The target is the uncharacterized isomerase mll1393 from Mesorhizobium japonicum.

Target sequence: MQTRNYLLYDVFTTERLAGNPLAVVLDCKGLDTIAMQAIAREFNLSETVFVLPPDNPKHKNRIRIFTPDYEMPFAGHPTVGSAIALAELAGESGAGIFVLEENIGPVRCAVSRHDGAAFAEFDLAKLPEPLQLEADPQAIGAALGLAPHEIGFENHRVAFWSAGVPYVTIPVANLEAAGRIRLDNQAWSELAPRKSEWAFASPYVYCRETVNHESAFHVRMIVPGTPSYEDPATGSAAAAFAGAIMHFDAPTDGISQLWIEQGLEMGRPSRIRLELTVQGGKLASARIGGHAVKVADGKLFI

Starting nanobody, numbered sequentially along the chain: ELQLVESGGGLVQAGGSLTVSCAASGFTFNRDAMGWSRQAPGKERELVAGISSGGRTYYADTVKGRFTISRDNAKNTLYLQMNSLKPEDTAMYYCARDIYGAYDYPRFDYWGQGTQVTVSG

Structure prediction before any mutation:
């Protein structure tokens, strides 16, 4: 019987028991894919990370990312959480840049302290692109339990964006409307575009009104199901949302940093920082970042 | 009202063939991934085969090469052609649907009442 040490972090938060939880399993050389998948199912978190020696000795580590059901090539909060966890484990308290090897490829991570807490960010490998949406925006509103006049604000309209994982980005009038959404799974299954051969895209609901004055947007991301699951903090959706921000808000050239609040209604408040670099009216690059905090550690007997 | 109604089950000799079918109603069939699961007495339900809305197929290793899943979107009907049947294939066969489309792999969350397939010998 071998043991492996693990860490539990809450990601996209400075407060314990908020954000998106992450398990980080250390020293995973010698574990095969079947074992990793079984351990990820045991943790039953959104994702579990397995830390491996890097293939390139100049890189910090290789990581593999698993949901309880399958392996992912990349995911946002696992990357942020792993970067912070590995830096803290190494006793690194200052600013640093290193590479995590992921199935999608090498990911350059910047770790620092921001507002007195550990912070990490990474460049998007793929910038958001618009996708064609066939669904009627009024039908989308009805699937969320909202009236037609509650869909949209300013010039923002329902759209379909992907920076790897596609999301239906759905502007709603205000916090009151966002707080009332209730996904009708049957209605959604009849109108949603696909994100893959097997799955429909998830709704990503947003409004300009926010609970925290420092936030640019309040968002909710709901995975259809019985019962439906609300994700506390969704980095891939924030990456897709950057496309909607560029399209509808058209930020001026330069660097903009936006905080996006999520998870408030489901009880795990989270904050994702989205950095946009705009050149010639177009998105030149983007970063996803956030804080993470250690919650627990332990040993797996496997 | 969502309904999945299986038919075509029965008793068949080992080495034989059987086709089971599923009539679907109450939803837009051609938008959904569909599949077949089975449950032998005292065993857990297991995924047998799946077919996406675009026609991509999946088969469990235990049936690959012997079973063929297909769909007729005009008739809202799902089929499973089972060849070279073995006694181990004896089970209740369920038509399956992924109501929510939440997962990037064949996983189903709604089943019909099932049709019994019994392989003797």
């Amino acid at each position: 019987m071998q043991t492996r040490n693990y860490l539990l972090y809450d990601v996209f938060t400075t407060e314990r028991l908020a954000g998106n939880p992450l398990a980080v399993v250390l020293d995973c050389k010698g574990l095969d894919t079947i074992a990793m998948q079984a351990i990820a199912r045991e943790f039953n978190l959104s994702e579990t990370v397995f830390v491996l020696p890097p293939d390139n000795p100049k890189h910090k580590n290789r990581i593999r990312i698993f949901t309880p059901d399958y392996e992912m090539p990349f995911a946002g909060h696992p990357t942020v959480g792993s970067a912070i966890a590995l830096a803290e484990l190494a006793g690194e308290s200052g600013a640093g840049i290193f590479v995590l090897e992921e199935n999608i490829g090498p990911v350059r991570c910047a770790v620092s302290r921001h507002d007195g807490a550990a912070f990490a960010e990474f460049d998007l490998a793929k910038l958001p692109e618009p996708l064609q949406l066939e669904a009627d925006p009024q039908a989308i509103g009805a699937a969320l339990g909202l009236a037609p006049h509650e869909i949209g604000f300013e010039n923002h309209r329902v759209a379909f964006w992907s920076a790897g994982v596609p999301y239906v980005t759905i502007p709603v009038a205000n916090l009151e409307a966002a707080g009332r959404i209730r996904l009708d799974n049957q209605a959604w299954s009849e109108l949603a575009p696909r994100k893959s051969e097997w799955a429909f895209a998830s709704p990503y609901v947003y409004c300009r009104e926010t609970v925290n004055h420092e936030s640019a947007f309040h968002v909710r991301m709901i995975v259809p199901g019985t019962p439906s699951y609300e994700d506390p903090a969704t980095g891939s959706a924030a990456a897709a949302f950057a496309g909607a921000i560029m399209h509808f808000d058209a930020p001026t050239d330069g660097i903009s940093q936006l905080w996006i609040e999520q998870g408030l209604e489901m009880g795990r408040p989270s904050r994702i920082r989205l950095e946009l670099t705009v050149q010639g009216g177009k998105l030149a690059s983007a970063r996803i970042g956030g804080h993470a905090v250690k919650v627990a550690d332990g040993k797996l007997f496997i | 009202e969502l309904q999945l109604v299986e038919s075509g089950g029965g008793l068949v000799q080992a080495g034989g063939s059987l086709t089971v079918s599923c009539a679907a109603s109450g939803f837009t069939f051609n938008r959904d991934a569909m599949g077949w699961s089975r449950q032998a007495p005292g065993k857990e339900r297991e995924l047998v085969a799946g077919i996406s809305s675009g026609g991509r197929t999946y088969y469990a290793d235990t049936v690959k090469g012997r079973f063929t899943i297909s769909r007729d979107n005009a008739k809202n009907t799902l089929y499973l052609q089972m060849n070279s049947l073995k006694p181990e294939d004896t089970a209740m066969y369920y038509c399956a649907r992924d109501i929510y489309g939440a997962y990037d792999y064949p996983r189903f969350d709604y089943w019909g009442q099932g049709t019994q397939v019994t392989v003797s010998g």

Nothing here is measured: every structure and every effect on binding is a model's prediction.

## Step 1: D104V

Does D104V, in the binder's CDR3, do anything to predicted binding? Yes, it weakens it, and the starting design remains the current lead. Valine replaces a carboxylate with a nonpolar branch, but neither design docks reliably, so contacts cannot explain the difference.

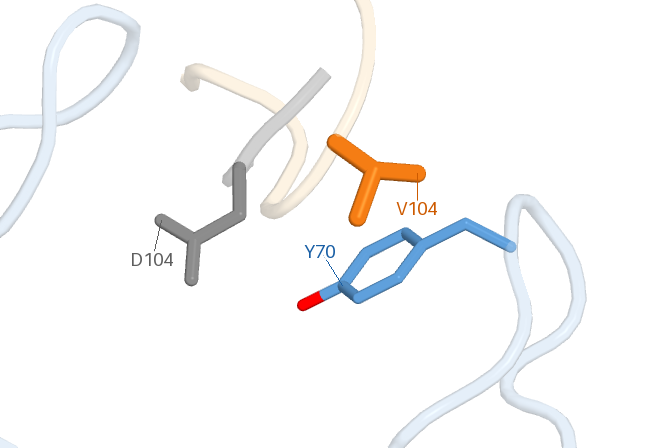
D104V near target Tyr70, with the earlier binder overlaid on the new pose, the old side chain gray, the new one orange and target residues blue. The close-ups each come from a single predicted structure, whose polar contacts are dashed; the text counts only contacts that most of the models share.

## Step 2: R56S

Is R56S, in CDR2, at least as good as the current lead? Yes, it is predicted to surpass it, and is kept. The binder now takes a defined position, with its Ser56 hydrogen-bonding to target Glu197. Although arginine would complement that glutamate's charge, a short hydroxyl side chain may fit the space better.

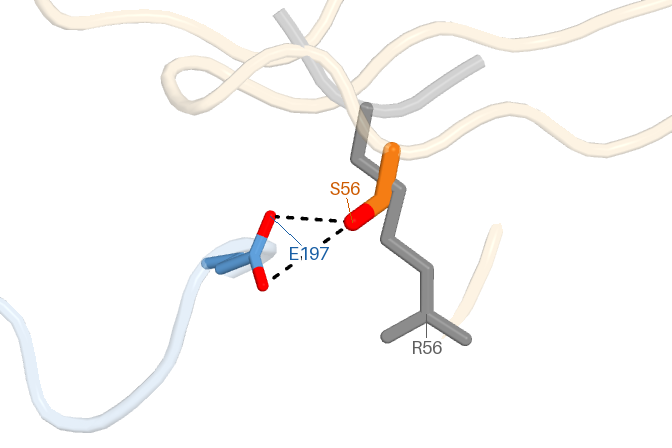
R56S beside target Glu197.

## Step 3: G50F

Does G50F, also in CDR2, enhance binding? No, it greatly reduces predicted binding and is dropped. Binder Gly50 grazes target Trp198, whereas the phenylalanine variant cannot be placed reliably. There is probably no room for a ring here.

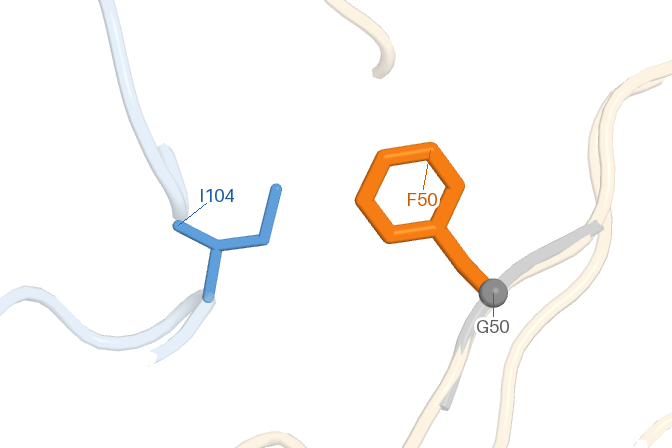
G50F near target Ile104, with the earlier binder overlaid on the new pose.

## Step 4: I99N

Can I99N, in CDR3, be regarded as beneficial? Yes, the predicted benefit is large, and this variant becomes the current lead. Binder Ile99 only brushes target Ser189. Asn99 rests against target Gly225 and hydrogen-bonds to the backbone of Thr226, a residue that also gains a hydrogen bond from binder Tyr110. An amide seems to suit this loop because it can pair with backbone groups, which a hydrocarbon cannot.

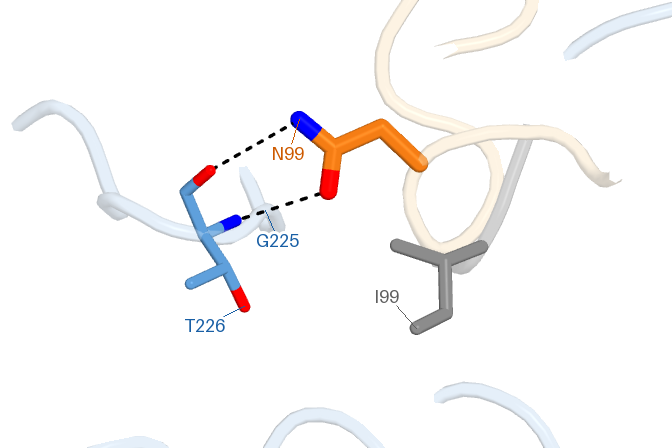
I99N beside target Gly225 and Thr226.

## Step 5: Y103W

Does Y103W, in CDR3, leave binding unchanged? No, predicted binding falls sharply, so tyrosine stays. Binder Tyr103 lightly touches target Trp198 and Ala199; with tryptophan, no dependable binding position emerges. The larger ring may crowd the site or disturb the shape of CDR3.

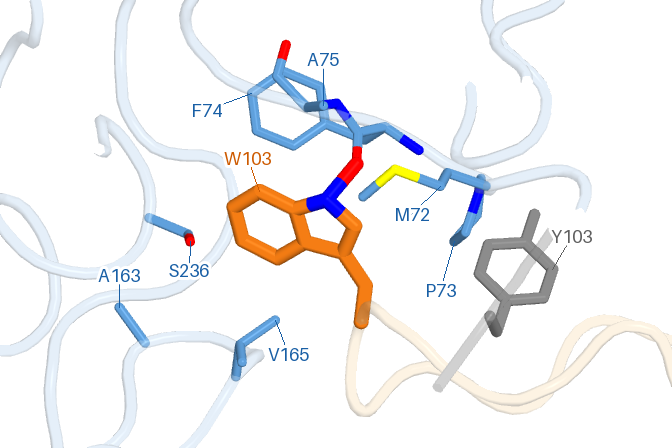
Y103W near target Met72, Pro73 and Phe74, with the earlier binder overlaid on the new pose.

## Step 6: D32V/A102I

Briefly, what does D32V/A102I do to binding? The pair is predicted to impair it and is set aside. In CDR1, Asp32 skims target Phe200, while Val32 has no lasting contact. In CDR3, Ile102 packs against target Val223 and Pro224, which Ala102 hardly reaches. The backbone of binder Thr28 also gains a hydrogen bond to target Glu190. These gains do not explain the decline, and neither substitution can be blamed individually.

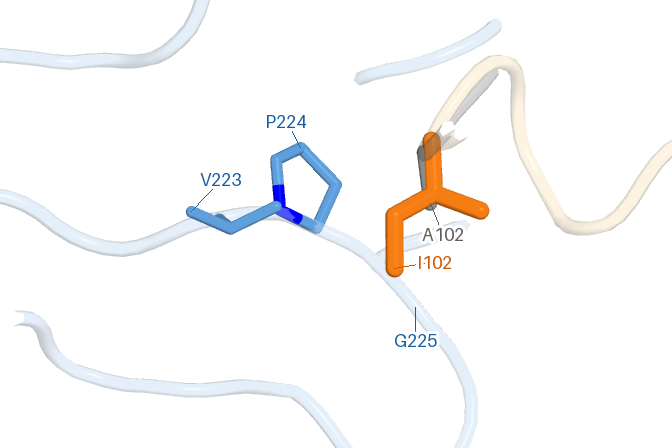
A102I beside target Val223, Pro224 and Gly225.

## Step 7: P106E

Does P106E, in CDR3, affect binding at all? Yes, it weakens predicted binding severely and is discarded. Binder Pro106 lies against target Trp198, but the glutamate variant has no reliable placement. A flexible, charged side chain plausibly sacrifices both nonpolar packing and proline's restraint on the loop.

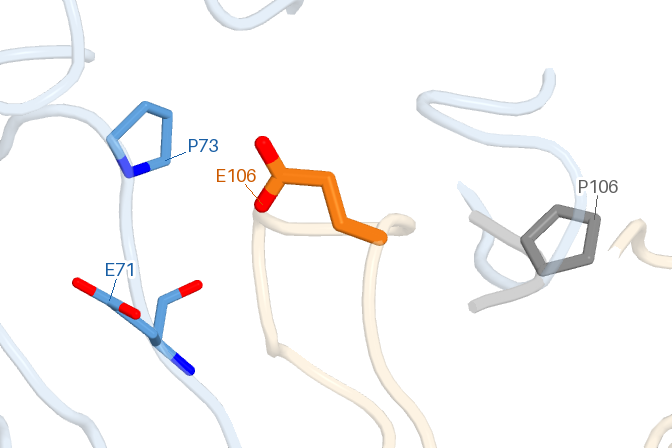
P106E near target Glu71 and Pro73, with the earlier binder overlaid on the new pose.

## Step 8: I51M/P106V

Does I51M/P106V clear the bar set by the current lead? No, its predicted binding falls short, and neither substitution is kept. In CDR2, Met51 grazes target Trp198 as Ile51 does, and in CDR3, Val106 preserves proline's packing on that ring. Binder Thr28 gains contact with target Glu190. The contacts offer no clear cause; losing proline's rigidity could matter, but so could the methionine.

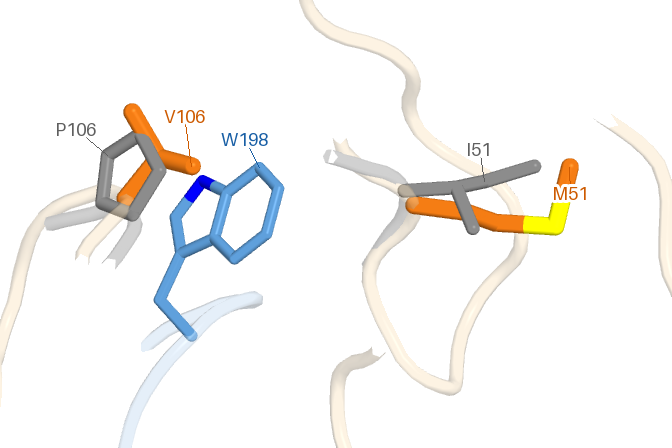
I51M/P106V around target Trp198.

## Step 9: D32Y/A102R

Does D32Y/A102R enhance binding to the target? Yes, it greatly enhances predicted binding, and both substitutions join the current lead.

Where binder Asp32 merely skims target Phe200, Tyr32 packs against and hydrogen-bonds to target Ser189. Binder Arg102 replaces alanine's faint contacts with packing on target Pro224 and Gly225, plus hydrogen bonds to the backbone of Pro224 and Pro227. Arginine's reach and multiple donors probably suit this loop's carbonyls.

Elsewhere, binder Asn99 adds a hydrogen bond to target Thr226, while binder Arg31 loses its hold on target Glu190. This step alone cannot divide the credit between the substitutions.

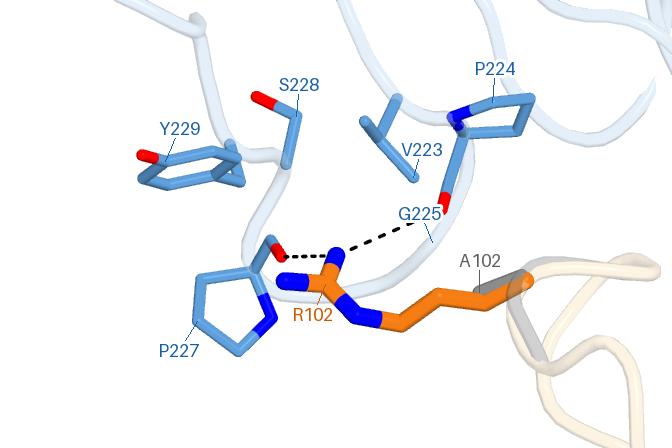
A102R beside target Pro224, Gly225, Pro227 and neighbouring residues.

## Step 10: R31L

Is R31L, in CDR1, beneficial for engaging the target? No, it is predicted to be highly detrimental, so arginine stays. Binder Arg31 hydrogen-bonds to the backbone of target Ser189 and Ala192, lies against Phe200, and bonds to Arg194 through its own backbone. The leucine variant finds no convincing position, probably because its side chain cannot donate hydrogen bonds.

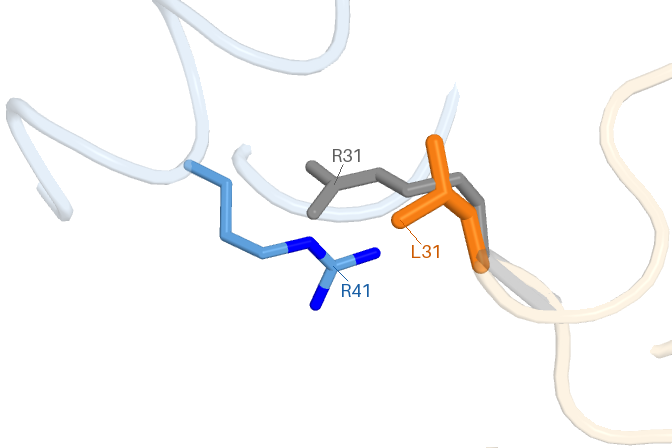
R31L near target Arg41, with the earlier binder overlaid on the new pose.

## Step 11: R102Y

Does R102Y leave binding where it is? No, computed binding drops steeply, and the current lead stands. Binder Tyr102 abandons arginine's contacts around target Pro224, packing instead on Thr67, Asp69 and Tyr70 and hydrogen-bonding to Asp69.

The binder shifts. Its Thr28 and Arg31 gain contacts with target Glu190, but Arg31 leaves target Phe200, and its Tyr32 and Asn99 lose hydrogen bonds to target Ser189 and the Thr226 backbone, respectively. The new contacts apparently cannot repay those losses.

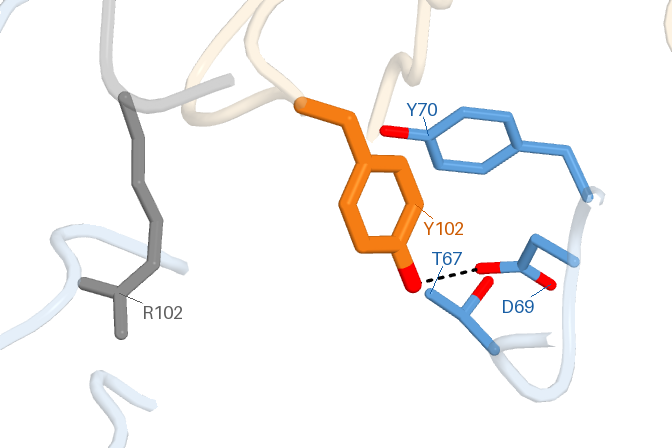
R102Y near target Thr67, Asp69 and Tyr70, with the earlier binder overlaid on the new pose.

## Step 12: R102W

In short, how does R102W affect binding? It badly impairs predicted binding and is rejected. Binder Trp102 packs on target Ser202, Met221 and Val223, and its backbone bonds to Lys195, but arginine's hydrogen bonds are gone. Binder Arg31 trades target Phe200 for Glu190 and Leu191, binder Tyr32 loses its bond to target Ser189, and binder Asn99 leaves target Gly225. Aromatic bulk seems a poor replacement for bonding to the loop's backbone.

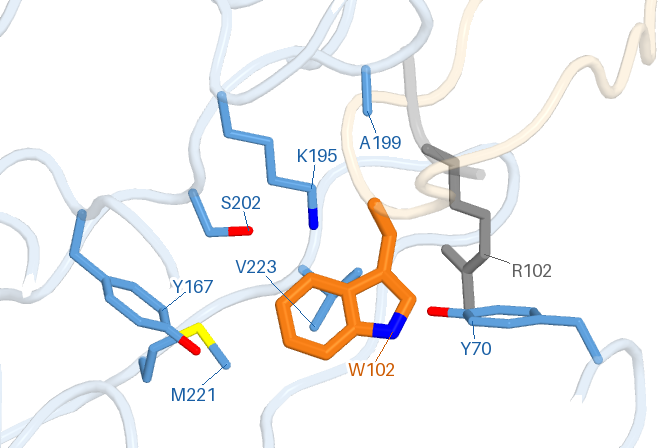
R102W among target Lys195, Ser202, Met221 and Val223.

## Step 13: R102A/Y105A

Does R102A/Y105A, within CDR3, do anything to binding? Yes, it weakens predicted binding greatly and is not kept. Binder Ala102 meets target Tyr70 instead of the Pro224 loop. Binder Tyr105 packs on target Asp69 and Tyr70 and hydrogen-bonds to Asp69, whereas Ala105 just brushes Trp198. The binder moves, gaining contacts with target Glu190 but losing some with Ser189, Gly225 and Thr226. Either truncation, or both, could be responsible.

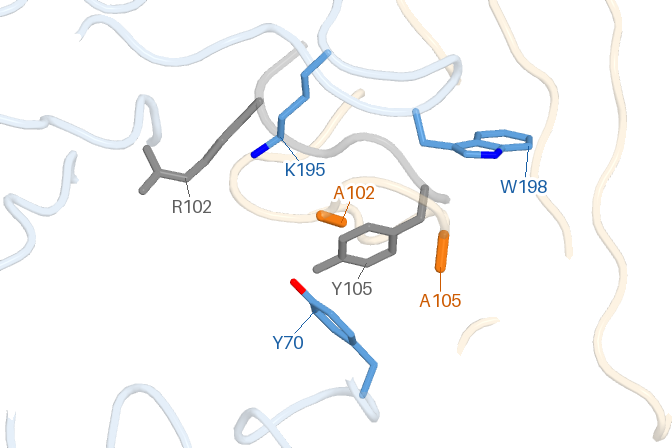
R102A/Y105A near target Tyr70, Lys195 and Trp198, with the earlier binder overlaid on the new pose.

## Step 14: Y103R

Does Y103R at least match the current lead? No, it is predicted to fall far short, so tyrosine is retained. Binder Arg103 packs on target Trp198, which Tyr103 only grazes. Yet the binder shifts, again gaining at target Glu190 while losing contacts at Ser189, Gly225 and Thr226. Since tryptophan also fares poorly here, tyrosine may help shape CDR3.

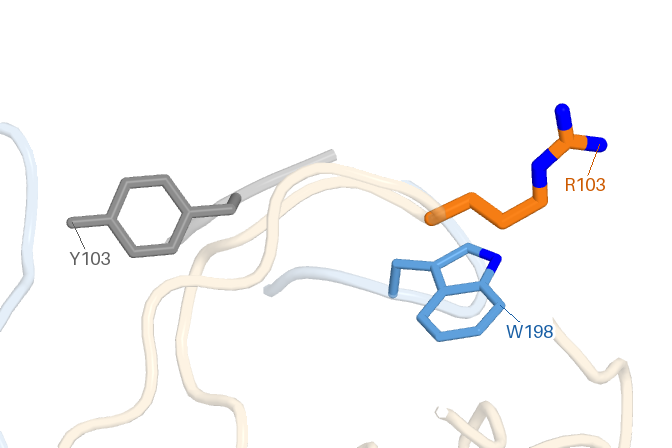
Y103R near target Trp198, with the earlier binder overlaid on the new pose.

## What this target wants

The best design carries D32Y/R56S/I99N/A102R and is predicted to bind far better than the start.

Its sequence: ELQLVESGGGLVQAGGSLTVSCAASGFTFNRYAMGWSRQAPGKERELVAGISSGGSTYYADTVKGRFTISRDNAKNTLYLQMNSLKPEDTAMYYCARDNYGRYDYPRFDYWGQGTQVTVSG

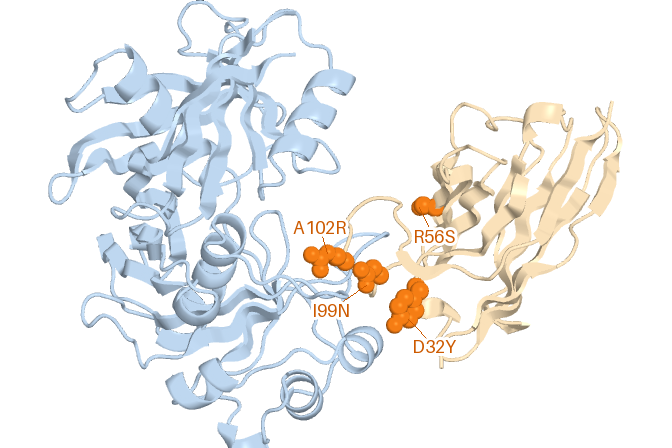
The final complex, with the target pale blue, the binder pale orange and side chains differing from the start as orange spheres.

The predictions favor hydrogen-bond donors facing the target's backbone: binder Arg102 and Asn99 along the Pro224–Pro227 loop, and binder Arg31 at target Ser189 and Ala192. They also favor a small polar residue at binder position 56, facing target Glu197, and compact binder residues, Gly50 and Pro106, beside target Trp198. In the preferred design, binder Tyr32 and Tyr105 combine packing with hydrogen bonds at target Ser189 and Asp69, respectively.

On the binder, the predictions disfavor leucine at 31, phenylalanine at 50, aromatics at 102, tryptophan or arginine at 103, and glutamate at 106. They also prefer aspartate to valine at 104, where the final design hydrogen-bonds to target Ser196. Extra local packing is not favored when it costs the surrounding hydrogen bonds.